Interviewer: The target is a LysR substrate-binding domain-containing protein from Actinomycetes.

Target sequence: MTPGRRALRIDVVSRRIAPASILHAFYQQHPGIELDVVTLINADAASALAEVNAGTLDATFRSLRDSARKVPSGLRSARVIDDRHELLVGPRHPLAKAKTVTLAELADHPIWMPGVTDPEPAGYYHDLAKTFGLTIDTIGPSFGIEALLAEIADSTRLATFHGEGSRYLWPESYDLRRIPVVRPTPVYPLSVIWRADNPHPVLANFLKYLHTRYQATAGEDVWAPDWAR

Starting minibinder: MKYTDEKSENEFRNIEARLDPDNFDDKIIREFYYKVYMSDEPMSKEELDALIEKFGVTFKQFRKIHKKFVRKLYGLR

Designer: All structures and binding effects here are computational predictions, not experimental measurements.

Interviewer: The binder's helical E6 makes a backbone hydrogen bond with target T39, and its K67 forms a salt bridge with target D154. How would E6Y/K67R change engagement?

Designer: It greatly strengthens predicted engagement and becomes the current lead. Y6 still bonds to T39 and also rests against target I41, while R67 only grazes D154. Covering that hydrophobic isoleucine with a ring may help, though the changes aren't separated.

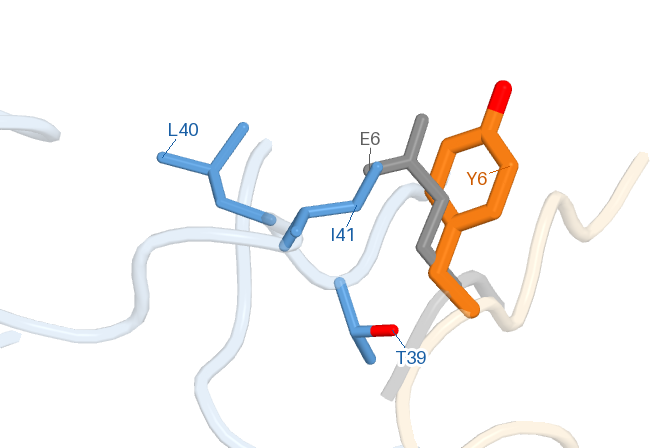
E6Y beside target T39, L40 and I41, with the old side chain gray, the new one orange and target residues blue. The close-ups each come from a single predicted structure, whose polar contacts are dashed; the text counts only contacts that most of the models share.

Interviewer: Binder I15 touches target F143. Binder Y74 nestles among target W112, P114, P141, F143, A147 and L148, hydrogen-bonding to the L148 backbone. What is the impact of I15W/Y74I?

Designer: Strongly negative, most likely. W15 still meets F143, but I74 reaches only W112 and F143. Isoleucine probably underfills this hydrophobic pocket, although W15 may share the blame.

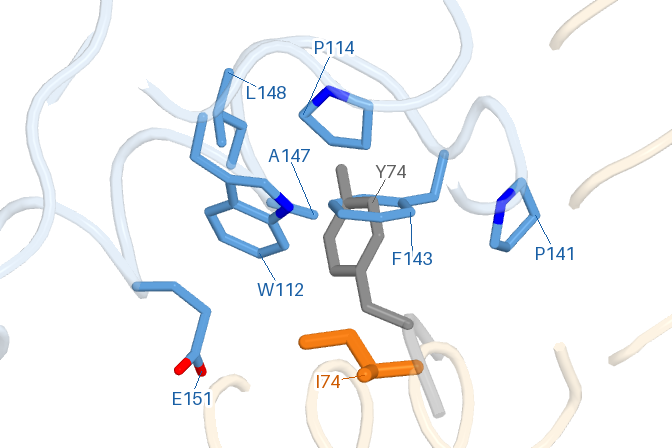
Y74I with target W112, P114, P141, F143, A147 and L148.

Interviewer: Binder T4 pairs its strand backbone with target V37 and T39. Binder N14 and E41 brush target F143 and L169, respectively. Is T4G/N14L/E41D predicted to bind more strongly?

Designer: No, it appears to bind far more weakly. G4 keeps the pairing and the other two remain peripheral, but binder M1 and Y37 lose hydrogen bonds. Glycine might loosen the strand; the contacts don't settle it.

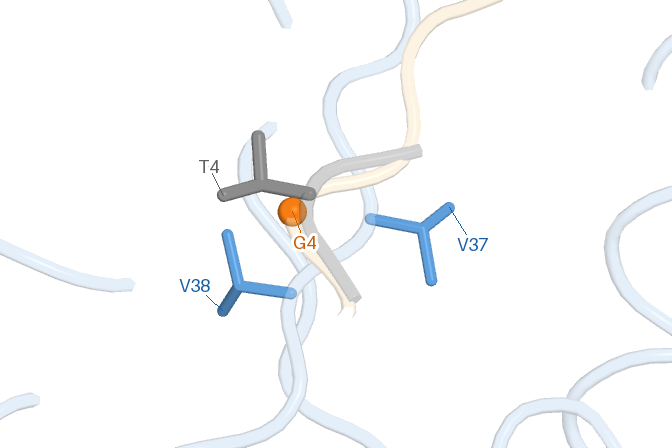
T4G beside target V37 and V38.

Interviewer: Binder F32 lies against target P171, E41 skims target L169, and Y74 fills its pocket. Does F32Y/E41Q/Y74M improve on the current lead?

Designer: No, predicted binding declines sharply. Y32 only grazes P171, and Q41 stays marginal. M74 retains much of the pocket but loses F143 and the hydrogen bond to L148. A flexible chain may be a poor substitute for the ring.

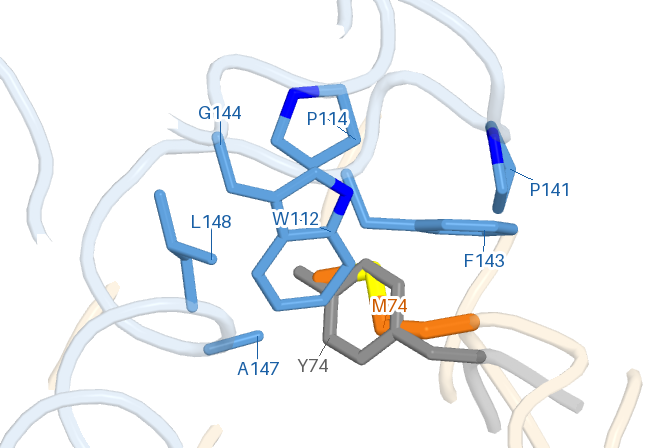
Y74M among target W112, P114, P141, F143, A147 and L148.

Interviewer: Binder K2 pairs with the backbone of target L35 and V37 and touches D36. Binder F32 covers target P171. Does K2S/F32N reduce affinity?

Designer: Yes, predicted affinity falls greatly, and no reliable pose emerges. Losing a positive charge near an aspartate, or replacing a hydrophobic ring with a polar group, could each be costly.

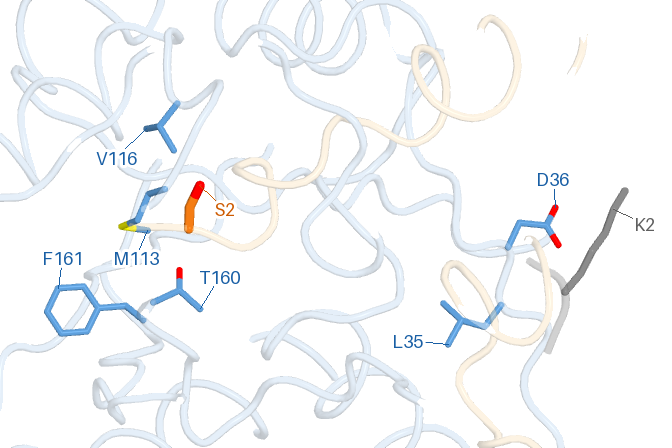
K2S laid onto the earlier design's pose, near target L35 and D36.

Interviewer: Binder K7 touches target S14 and T39. Binder E11 meets target G144, close to the similarly charged E146, while binder D22 has no steady contact. How would K7Q/E11Y/D22N change engagement?

Designer: It strengthens predicted engagement, and all three changes enter the current lead. Q7 hydrogen-bonds to the target's V13 backbone, Y11 lies over F143 and G144, and N22 stays uninvolved. Trading charge repulsion for aromatic packing is a plausible contribution.

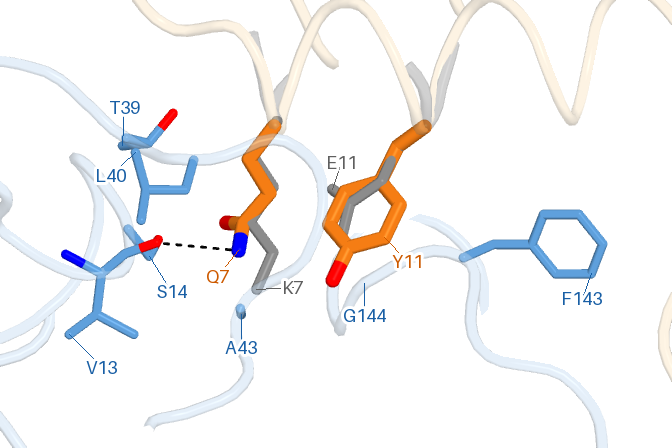
K7Q and E11Y with target V13, S14, T39, F143 and G144.

Interviewer: Binder Y6 contacts target T39 and I41, F59 touches target S173, and L73 touches target F143. What effect does Y6I/F59S/L73Y have?

Designer: A large negative one, most likely. The pose shifts: I6 keeps I41 but loses the T39 bond, and Y73 has no steady partner. S59 hydrogen-bonds to S173, which apparently cannot make up for the disruption.

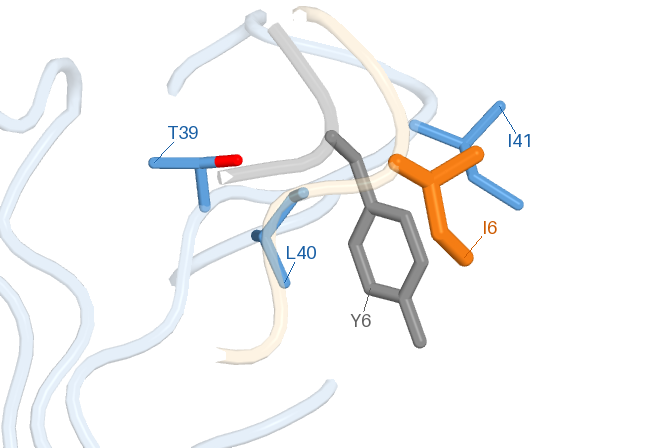
Y6I beside target T39, L40 and I41.

Interviewer: Binder Y11 covers target F143 and G144, R63 forms a salt bridge with target D154, and Y74 occupies its pocket. Is Y11F/R63I/Y74P predicted to bind more strongly?

Designer: No, it appears much weaker, with no dependable placement. Proline removes the pocket's aromatic ring and may distort the helix, while isoleucine cannot form the salt bridge. The loss of Y11's hydroxyl can't be judged separately.

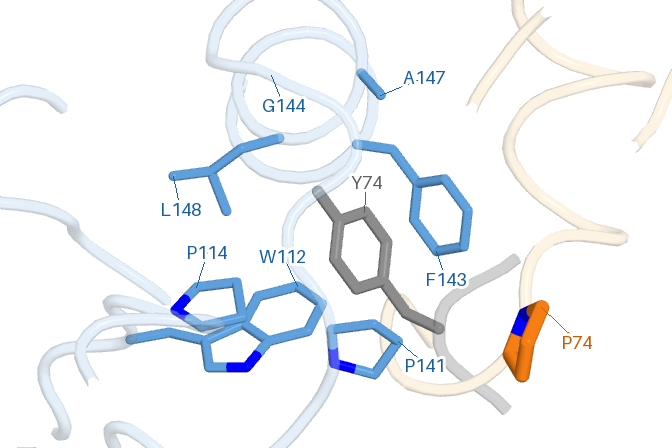
Y74P with target W112, P114, P141, F143 and L148.

Interviewer: Binder Y6 rests on target I41 and bonds to T39, and Y11 lies on target F143 and G144. Compared with the current lead, does Y6E/Y11R improve binding?

Designer: No, modelled binding declines. E6 still touches I41 but loses the T39 bond, and R11 keeps only G144. These hydrophobic surfaces seem to prefer rings to charged chains, even with the acidic E146 near position 11.

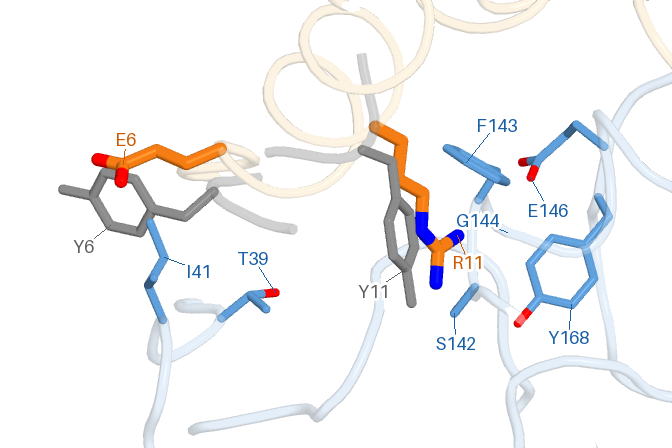
Y6E and Y11R with target T39, I41, F143, G144 and E146.

Interviewer: Binder Y33 touches target A147, F59 meets target S173, and Y74 sits in the W112 pocket. Does Y33W/F59M/Y74D reduce affinity?

Designer: Yes, it lowers predicted affinity, and the binder adopts a different pose. W33 lies against target Y209, T212 and R213, D74 forms a salt bridge with R213, and M59 has no steady contact. Burying aspartate in the hydrophobic pocket would be costly, which may explain the move.

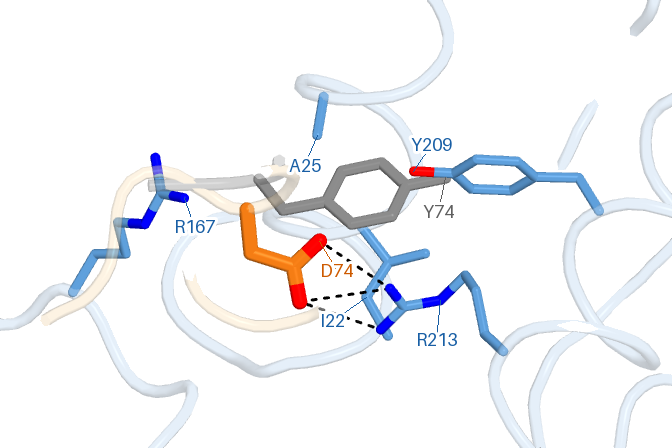
Y74D near target R167, Y209 and R213, with the old binder laid onto the new pose.

Interviewer: Binder R67 grazes target D154, and L73 leans on target F143. How would R67E/L73F change engagement?

Designer: It greatly weakens predicted engagement, leaving the pose uncertain. Glutamate would face the target's acidic E151 and D154, so repulsion is plausible. Phenylalanine might also fit poorly beside F143.

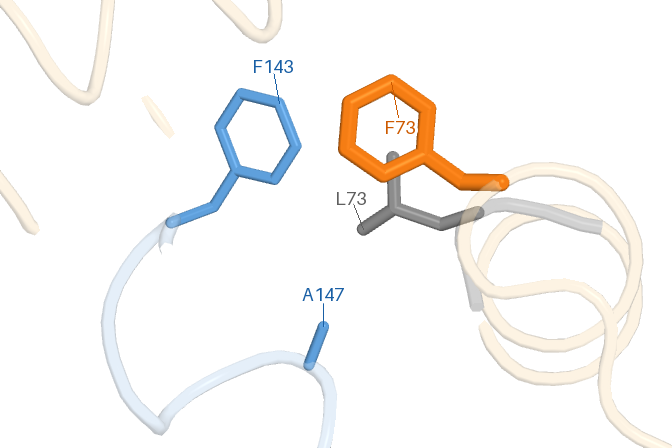
L73F beside target F143 and A147.

Interviewer: Binder T4 pairs with the backbone of target V37 and T39, while E41 brushes target L169. How would you describe the impact of T4H/E41F?

Designer: Negligible, most likely, so the current lead stays. H4 preserves the pairing and adds contact with target D36 and V38, while F41 remains peripheral. Backbone pairing may matter more here than extra side-chain contact.

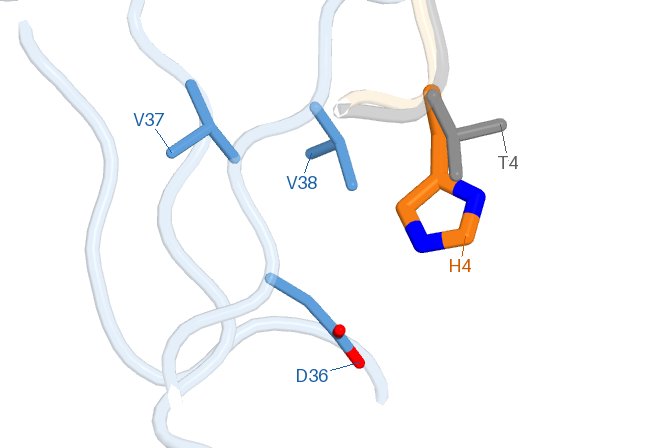
T4H beside target D36, V37 and V38.

Interviewer: Binder I15 and L73, on separate helices, both touch target F143. Is I15V/L73D predicted to bind more strongly?

Designer: No, it appears far weaker. Both new residues still reach F143, but valine offers less surface, and aspartate puts a charge against a nonpolar ring. Those poorer matches may explain the drop.

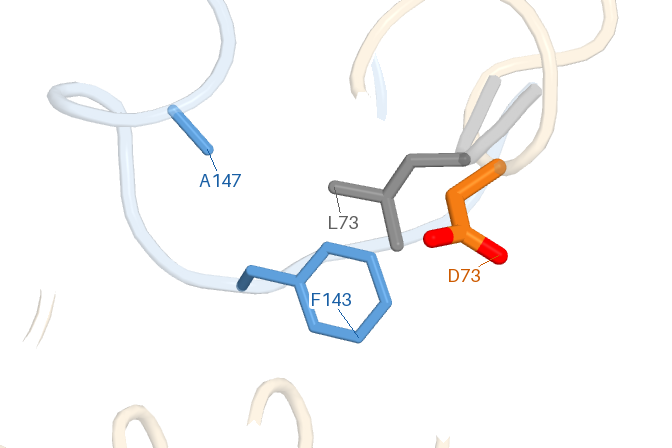
L73D near target F143 and A147.

Interviewer: Binder Y33 rests on target A147, and L73 on target F143. Does Y33V/L73V improve on the current lead?

Designer: No, computed binding declines. V33 has no steady contact, V73 keeps F143, and backbone bonds to target E172 disappear elsewhere. Valine may be too short at 33, and its branching suits helices poorly.

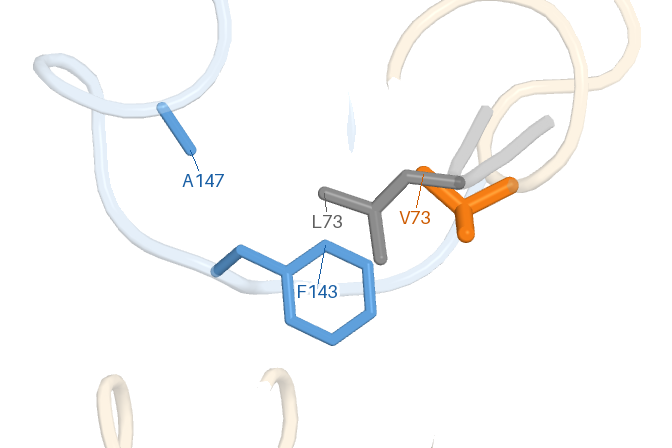
L73V with target F143 and A147.

Interviewer: Binder Y3, in the strand, touches target V37, and loop residue P42 touches target L169. Does Y3I/P42E reduce affinity?

Designer: No, it raises predicted affinity, and both changes are kept. I3 only skims V37 and E42 grazes target R167. Elsewhere, binder K2, Q7 and Y11 gain contacts, while D40 loses its salt bridge to target R15. Isoleucine suits strands and glutamate complements arginine, but such faint contacts don't explain the gain.

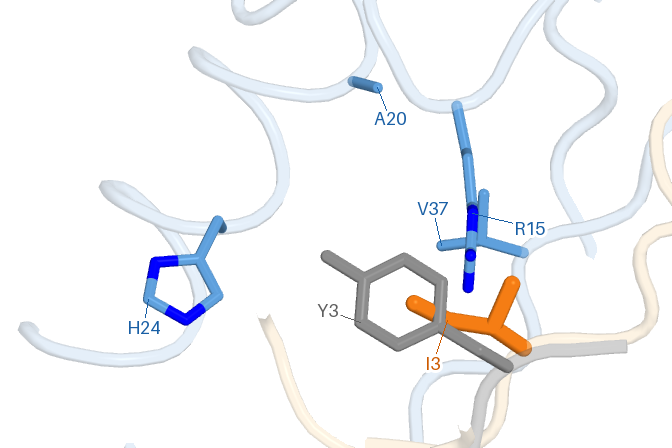
Y3I with target R15, A20, H24 and V37.

Interviewer: Which design comes out best overall?

Designer: That one, carrying Y3I/E6Y/K7Q/E11Y/D22N/P42E/K67R. It is predicted to bind far better than the start, with a confidently modelled interface.

Its sequence is: MKITDYQSENYFRNIEARLDPNNFDDKIIREFYYKVYMSDEEMSKEELDALIEKFGVTFKQFRKIHRKFVRKLYGLR

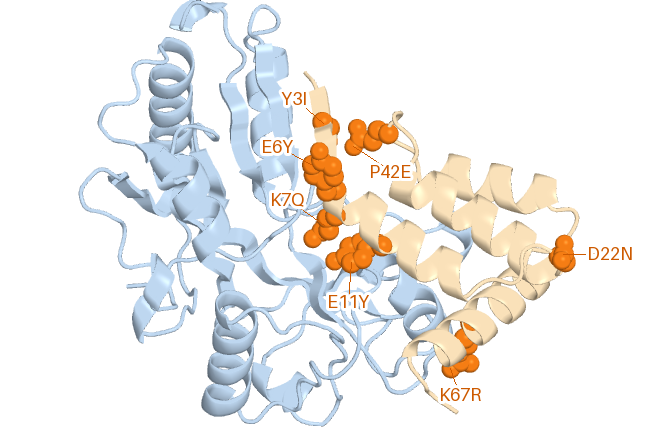
The final complex, with the target pale blue, the binder pale orange and side chains that differ from the start as orange spheres.

Interviewer: What does this target want from a binder?

Designer: The predictions favor a short strand whose positions 2 and 4 pair with the backbone of target L35, V37 and T39. Threonine or histidine serves at 4. Nearby, they favor binder D5 against target R15, a ring at 6 over target I41, and glutamine at 7 bonding to the target's V13 backbone.

They also favor hydrophobic cover for target F143 from binder Y11, I15 and L73, with Y74 filling the pocket lined by target W112, P114, P141 and L148. Binder F32 and Y33 supply rings against target P171 and A147. Binder residues 45 to 52 lie along the target's L169 to S173 loop, and positive side chains at binder 67 and 71 complement target E151 and D154.

The predictions argue against replacing Y74 or L73, placing charges on the hydrophobic patches, putting glycine in the strand, or facing the acidic patch with another acid. Every variant combines changes, so these preferences for individual positions remain inferences.